The target was a carrier domain-containing protein from Novosphingobium.

Target sequence: MDNAVSSPDLALREVLDAVLALGTARLAALGTDSPLFGAIPELDSMAIATLFGAIEERFDLFLDDDAISAETLETYGTLLDFVRAQCGC

Starting antibody Fv, numbered sequentially along each chain: VH: QITLKESGPTLVKPTQTLTLTCTFSGFSSFRNRIEVSWIRQPPGKALEWLASILNFNFSYNNPSLKSRLTVTKDTSKNQVVLTMTNMDPVDTATYYCARSELNEEIRESIDIWGQGTLVTVSS VL: DIQMTQSPSSLSTSVGDRVTITCRASQDISNYLAWYQQKPGKAPKLLIYAASSLQSGVASRFSGSGSGTDFTFTISSLQPEDVATYFCQQTFGIFWTFGQGTKLEIK

Predicted starting complex, target first:
Amino acid sequence: MDNAVSSPDLALREVLDAVLALGTARLAALGTDSPLFGAIPELDSMAIATLFGAIEERFDLFLDDDAISAETLETYGTLLDFVRAQCGC
Amino acid sequence: QITLKESGPTLVKPTQTLTLTCTFSGFSSFRNRIEVSWIRQPPGKALEWLASILNFNFSYNNPSLKSRLTVTKDTSKNQVVLTMTNMDPVDTATYYCARSELNEEIRESIDIWGQGTLVTVSS
Amino acid sequence: DIQMTQSPSSLSTSVGDRVTITCRASQDISNYLAWYQQKPGKAPKLLIYAASSLQSGVASRFSGSGSGTDFTFTISSLQPEDVATYFCQQTFGIFWTFGQGTKLEIK
Repeated sequence: MDNAVSSPDLALREVLDAVLALGTARLAALGTDSPLFGAIPELDSMAIATLFGAIEERFDLFLDDDAISAETLETYGTLLDFVRAQCGC
Repeated sequence: QITLKESGPTLVKPTQTLTLTCTFSGFSSFRNRIEVSWIRQPPGKALEWLASILNFNFSYNNPSLKSRLTVTKDTSKNQVVLTMTNMDPVDTATYYCARSELNEEIRESIDIWGQGTLVTVSS
Repeated sequence: DIQMTQSPSSLSTSVGDRVTITCRASQDISNYLAWYQQKPGKAPKLLIYAASSLQSGVASRFSGSGSGTDFTFTISSLQPEDVATYFCQQTFGIFWTFGQGTKLEIK
């Protein structure tokens, strides 16, 4: 079986858990339409800033200021789509 | 040393769009863990948070104002811009821009305020 | 939406008196509460952050206490320069809200 590179979905879930400490059950429950911004109390403005930095580190990205919009954090699906677009993965 | 200054029109007619600019100095980049916010205060009334903008141009608005607000930044000019549509006399207030550090110790308290600019909405 | 209810709305007392102002949050906000002083025609000034921590350069007669939903701001001995309006603010939620303010005067 292939080696250590996690799918973008798995890698993003790991980043979210590291920043938000949601726990296994809540993390697994995130689906494509699961709302993020305004729906997860742990996702405050400090956590949002930390999250994008952690995404840069985990996916080896340098995000331009203009790459991110309010829509980026609307749902888990929109965040995953953003990550896939940035890393081509 | 770190300063914020609001600029824009002081008189706006009902239905017009207000555009205010916050210019900051004493820090050269918006890339640090800071949050810039717009807050207003009608004469003699409570402060009301309007909107905030973070690193990476991520912004969010007070839901009570629905889609009337847009906040953008221009890092090259050290500016944050507030746009507020469909102004009404009840929107007459002093408008402040403000800065918070995103730091667990200070719990995102606002440590730097601009001087404020009074905007009157009147025919 | 987290509502902040501040009391009293105004207070008149004498120099040297102890002043107590309260804020109540509509839900548990832990210690994500700040207190500001605002003098007429001026922007607010941060006095207390994290419910009880004194901001640098702020006089030690100012203090804050509380956690959860009930918070208290105290001036241990009122000075003439403390005439101002005082506001609490929650920073627990992503959508910040302020108390309506307490106007403090000297009789």

None of these binders was made or tested, so every structure and binding effect is a prediction.

## Round 1: Arg31

The first change took heavy-chain arginine 31 to glycine. The arginine had only grazed target Phe62. The modelled interface held about level, and the parent sequence stayed. Gly31 made no lasting contact, suggesting that the arginine contributed little at this stage.

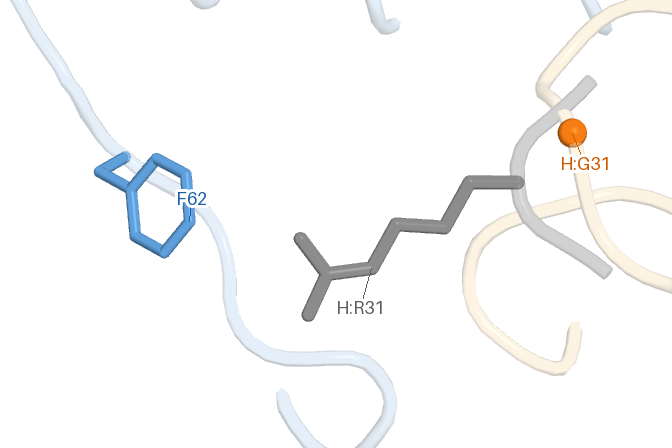
Heavy-chain arginine 31 to glycine near target Phe62, with the old side chain gray, the new orange and target residues blue. In every panel, a dashed line is a polar contact in that particular model; a bond that most other predictions lack is treated as absent in the text.

## Round 2: Glu104

Next came heavy-chain glutamate 104 to tyrosine, at a position resting against target Met46. The modelled interface was essentially unchanged, so the change was dropped. Tyr104 also lay against Met46, and its ring apparently offered no advantage.

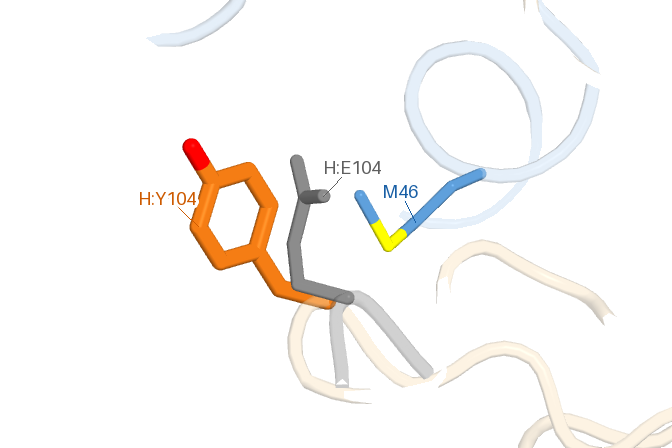
Heavy-chain glutamate 104 to tyrosine beside target Met46.

## Round 3: Glu35 and Phe58

This round paired two heavy-chain changes, glutamate 35 to glutamine and phenylalanine 58 to leucine. Glu35 had hydrogen-bonded to target Ser45, while Phe58 sat among target Phe37, Ile48, Ile68, Ala70 and Leu73. The modelled interface deteriorated sharply, and both were discarded. The antibody could no longer be placed reliably. Leucine may have underfilled that hydrophobic patch, but either change could have been responsible.

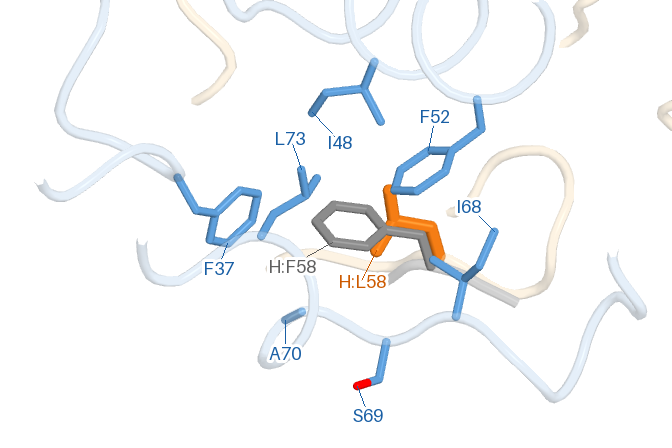
Heavy-chain phenylalanine 58 to leucine among target Phe37, Ile48, Phe52, Ile68 and Leu73.

## Round 4: Phe58

Changing heavy-chain phenylalanine 58 to glycine altered only the residue on that same patch. Again the modelled interface deteriorated badly, and the parent sequence stood. No trustworthy binding arrangement emerged, suggesting that the ring served as a hydrophobic anchor.

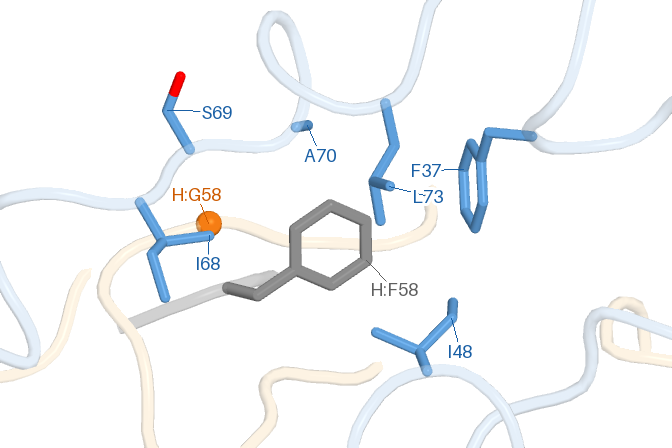
Heavy-chain phenylalanine 58 to glycine among target Phe37, Ile48, Ile68, Ala70 and Leu73.

## Round 5: Phe56 and Glu108

Heavy-chain phenylalanine 56 to tyrosine arrived with heavy-chain glutamate 108 to glutamine. Phe56 had touched target Phe52, Glu56, Leu63 and Ile68. Glu108 had hydrogen-bonded to target Ser45 and the Met46 backbone, close to the negative charge of Asp44.

The modelled interface improved, and both changes entered the parent sequence. Tyr56 kept the ring's contacts and added a hydrogen bond to target Glu56. Gln108 hydrogen-bonded to target Asp44 and leaned on Met46. The added hydroxyl and the relief of charge repulsion were both plausible causes, though neither was isolated.

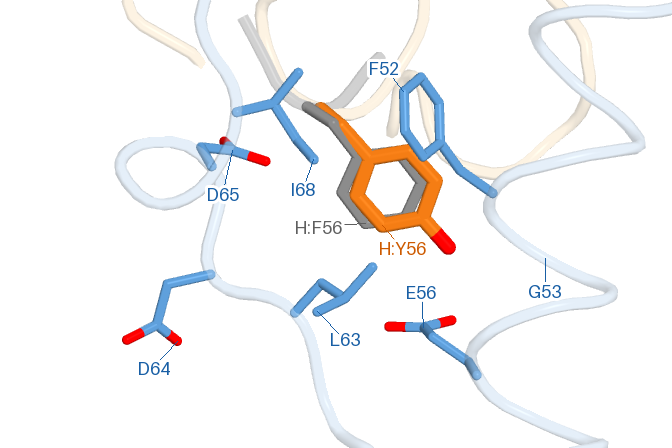
Heavy-chain phenylalanine 56 to tyrosine with target Phe52, Glu56, Leu63 and Ile68.

## Round 6: Tyr60

Heavy-chain tyrosine 60 to asparagine replaced a ring that lay against target Phe37. A large deterioration of the modelled interface followed, and tyrosine stayed. There was no dependable pose to inspect, but a small polar side chain may have been a poor substitute for aromatic packing.

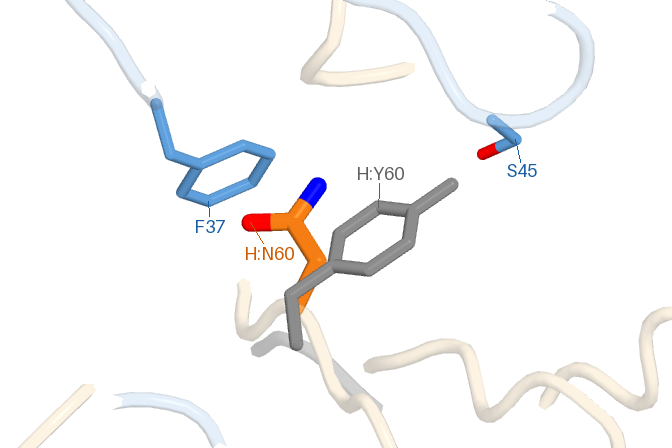
Heavy-chain tyrosine 60 to asparagine near target Phe37 and Ser45.

## Round 7: Asn55 and Tyr60

Two heavy-chain changes came together, asparagine 55 to threonine and tyrosine 60 to alanine. Asn55 had touched target Ala49 and hydrogen-bonded to its backbone, while Tyr60 met target Phe37. The modelled interface came out about even, and neither was kept.

Ala60 had no stable contact, but Thr55 touched target Ser45 and Ile48, bonding to Ser45 through its own backbone. Heavy-chain Leu54 reached target Phe37, while heavy-chain Tyr56 left target Glu56 and Leu63. This rearrangement may have compensated for the missing ring.

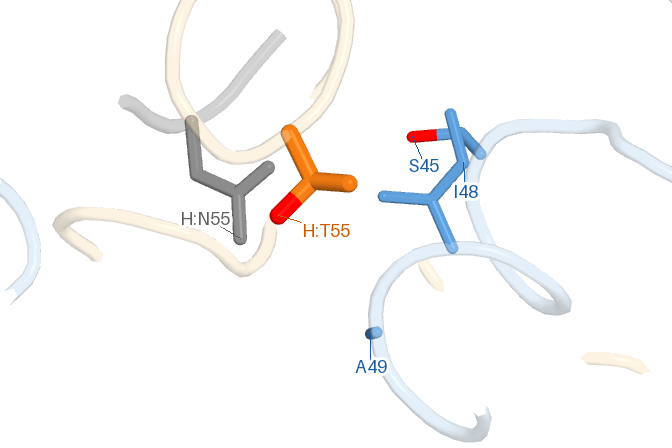
Heavy-chain asparagine 55 to threonine near target Ser45, Ile48 and Ala49, with the old binder overlaid on the new pose.

## Round 8: Tyr60

The same neighbour of target Phe37 changed again, this time heavy-chain tyrosine 60 to lysine. The modelled interface deteriorated, and lysine was set aside. It touched target Phe37 and hydrogen-bonded to Ser45, but light-chain Phe95 lost its contact with Phe37. The new bond probably did not repay the poorer packing.

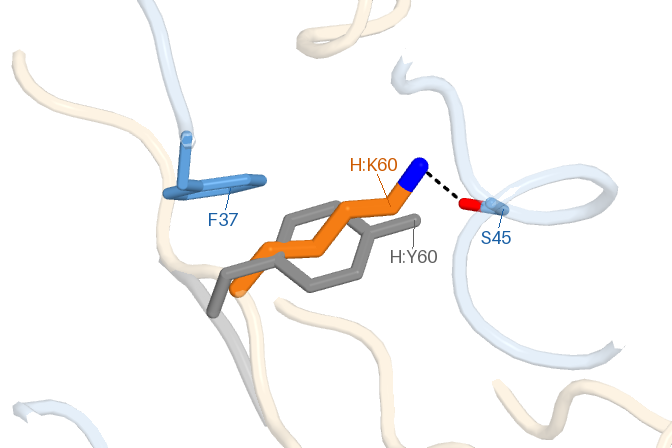
Heavy-chain tyrosine 60 to lysine near target Phe37 and Ser45.

## Round 9: Tyr60

Then came heavy-chain tyrosine 60 to proline, still opposite target Phe37. Here too the modelled interface deteriorated, leaving the parent sequence intact. Proline still touched Phe37, so the contacts alone gave no explanation. Its smaller surface or constrained backbone may have mattered.

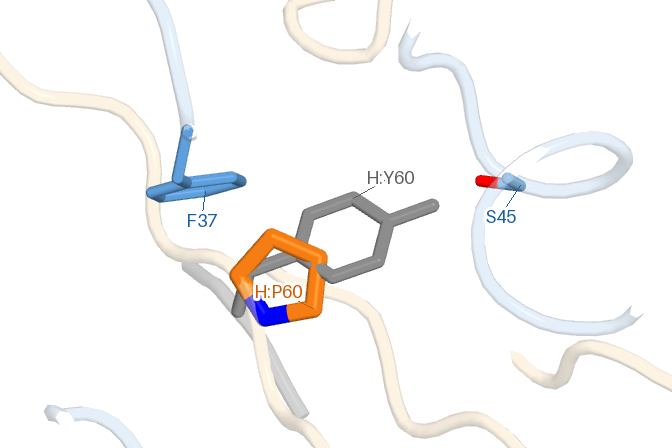
Heavy-chain tyrosine 60 to proline near target Phe37 and Ser45.

## Round 10: Ile94

Light-chain isoleucine 94 to leucine moved a branch on a side chain touching target Phe37 and Asp44. The modelled interface improved greatly, and the change was carried forward. Leu94 kept both contacts and also reached target Ser45. Elsewhere, heavy-chain Phe30 met target Asp65, heavy-chain Tyr56 met target Gly53, and heavy-chain Arg33 hydrogen-bonded to the target's Met46 backbone. A better-fitting shape may have let the whole antibody settle more snugly.

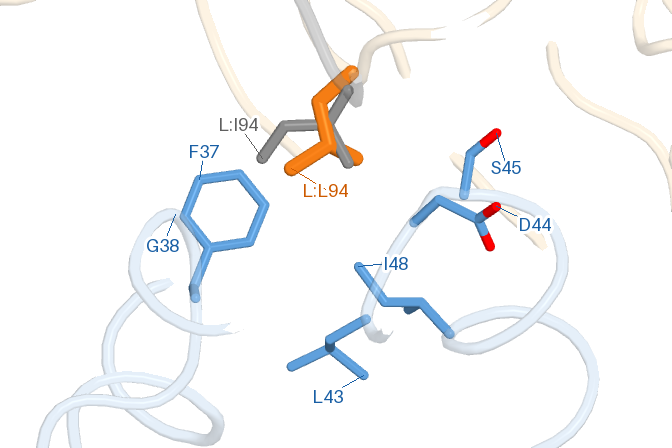
Light-chain isoleucine 94 to leucine beside target Phe37, Asp44 and Ser45.

## Round 11: Gln108

The next change was heavy-chain glutamine 108 to glycine. By now the glutamine hydrogen-bonded to target Ser45 and rested on Met46. Without it the modelled interface deteriorated, so it was retained. Gly108 held neither contact, suggesting that removing the original charge was not enough and that a side chain needed to reach the target.

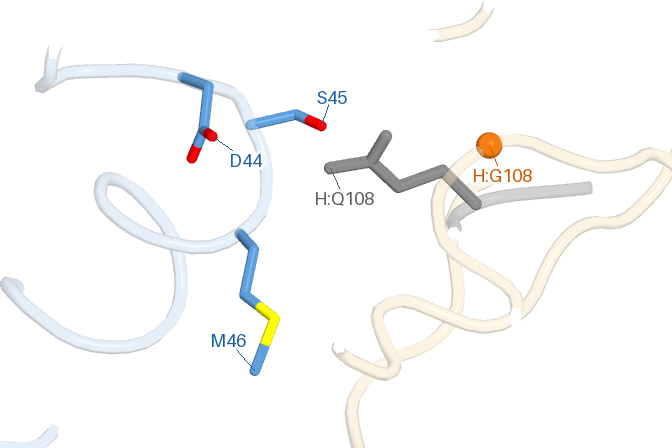
Heavy-chain glutamine 108 to glycine near target Asp44, Ser45 and Met46.

## Round 12: Asn32

Heavy-chain asparagine 32 to serine involved a CDR-H1 residue with no persistent target contact. The modelled interface improved, and serine joined the parent sequence. Ser32 had no such contact either, so the contacts did not explain the gain. An effect on loop shape was one possibility.

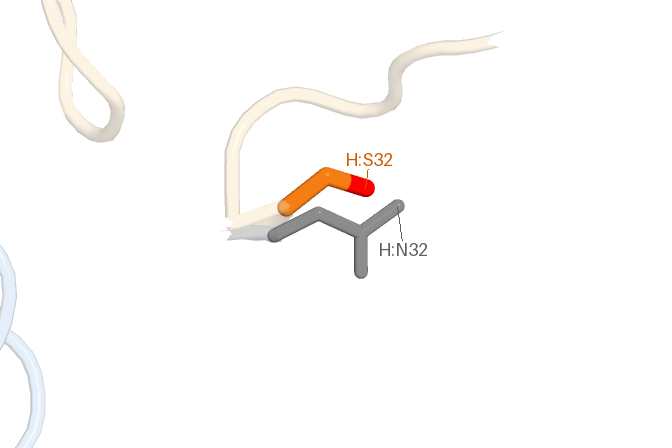
Heavy-chain asparagine 32 to serine, with no target residue near enough to draw.

## Round 13: Arg31

This round changed heavy-chain arginine 31 to valine. The arginine now formed a salt bridge with target Glu56, lay against Phe62 and hydrogen-bonded to the Leu63 backbone. The modelled interface deteriorated, and valine was rejected. It kept none of those contacts, presumably lacking the reach and charge. Glycine had probably been tolerated earlier because the arginine was not yet engaged.

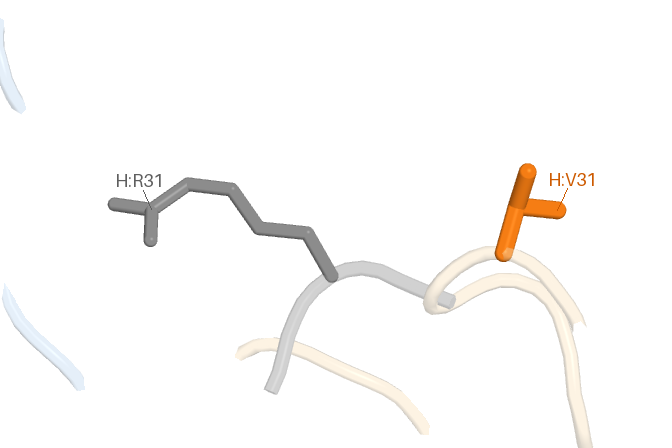
Heavy-chain arginine 31 to valine, with the old binder overlaid on the new pose and no target residue near enough to draw.

## Round 14: Leu102

Heavy-chain leucine 102 to isoleucine reshaped a CDR-H3 side chain touching target Ser45, Met46 and Ala49. It made little difference to the modelled interface and was not adopted. Ile102 lost Ser45 but kept Met46 and Ala49, and those nonpolar contacts seemed sufficient.

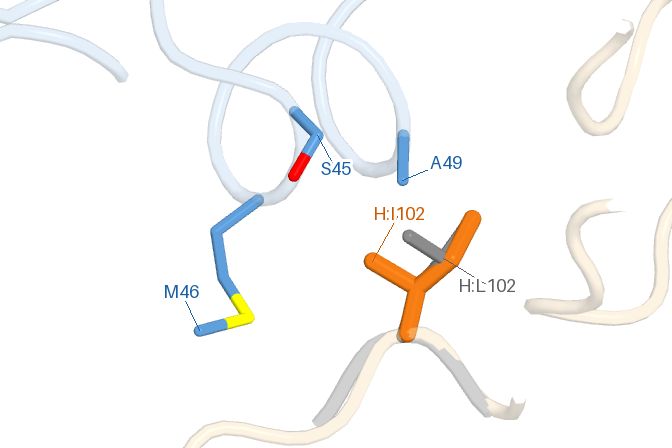
Heavy-chain leucine 102 to isoleucine beside target Ser45, Met46 and Ala49.

## Round 15: Asn103

Next door, heavy-chain asparagine 103 to leucine replaced a residue that just brushed target Met46. The modelled interface remained much the same, and asparagine stayed. Leu103 also only skimmed Met46, probably too lightly for its hydrophobicity to count.

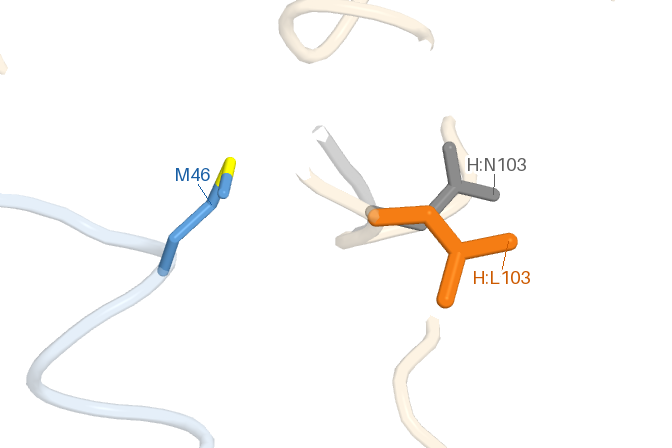
Heavy-chain asparagine 103 to leucine near target Met46.

## Round 16: Arg33

Heavy-chain arginine 33 to isoleucine changed a residue that hydrogen-bonded to target Thr50 and the Met46 backbone. The modelled interface deteriorated, and the parent sequence was kept. Ile33 instead touched target Ala49, while heavy-chain Arg31 lost its salt bridge to target Glu56 and its contact with Phe62. Arg33 may therefore have helped hold its loop against the target.

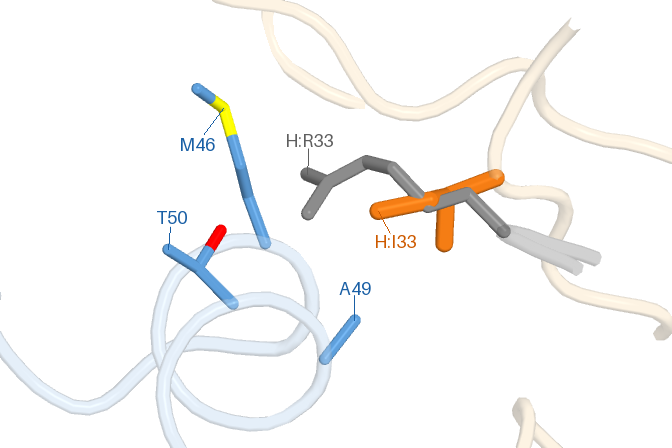
Heavy-chain arginine 33 to isoleucine near target Met46, Ala49 and Thr50.

## What the predictions favored

The best design combined heavy-chain asparagine 32 to serine, phenylalanine 56 to tyrosine and glutamate 108 to glutamine with light-chain isoleucine 94 to leucine. Its modelled interface was confidently predicted and had improved greatly over the start.

Final sequence: VH: QITLKESGPTLVKPTQTLTLTCTFSGFSSFRSRIEVSWIRQPPGKALEWLASILNYNFSYNNPSLKSRLTVTKDTSKNQVVLTMTNMDPVDTATYYCARSELNEEIRQSIDIWGQGTLVTVSS VL: DIQMTQSPSSLSTSVGDRVTITCRASQDISNYLAWYQQKPGKAPKLLIYAASSLQSGVASRFSGSGSGTDFTFTISSLQPEDVATYFCQQTFGLFWTFGQGTKLEIK

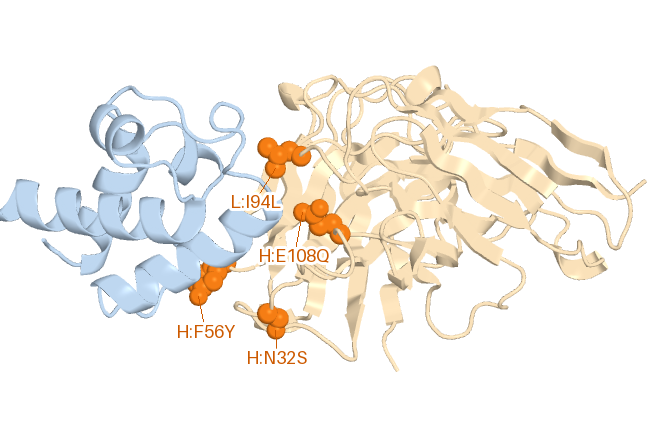
The whole final complex, with the target pale blue, the binder pale orange and the side chains that differ from the start as orange spheres.

The predictions favored an aromatic core in the heavy-chain CDR-H2 loop. Phe58 covered the hydrophobic patch around target Ile48, Ile68 and Leu73, and Tyr56 lay on target Phe52 while hydrogen-bonding to Glu56. Heavy-chain Tyr60 joined light-chain Leu94 and Phe95 around target Phe37, where leucine served far better than isoleucine.

Around that core, they favored long polar side chains in the heavy chain: Arg31 toward target Glu56, Arg33 toward target Thr50, and a neutral Gln108 near target Asp44, although its advantage over glutamate was seen only alongside Tyr56. Heavy-chain position 32 preferred serine to asparagine, while positions 102 to 104 tolerated the changes tried.

The things to avoid were shrinking heavy-chain Phe58, replacing heavy-chain Tyr60 on its own, stripping the side chain from heavy-chain position 108, and trading either engaged arginine for a short hydrophobic residue.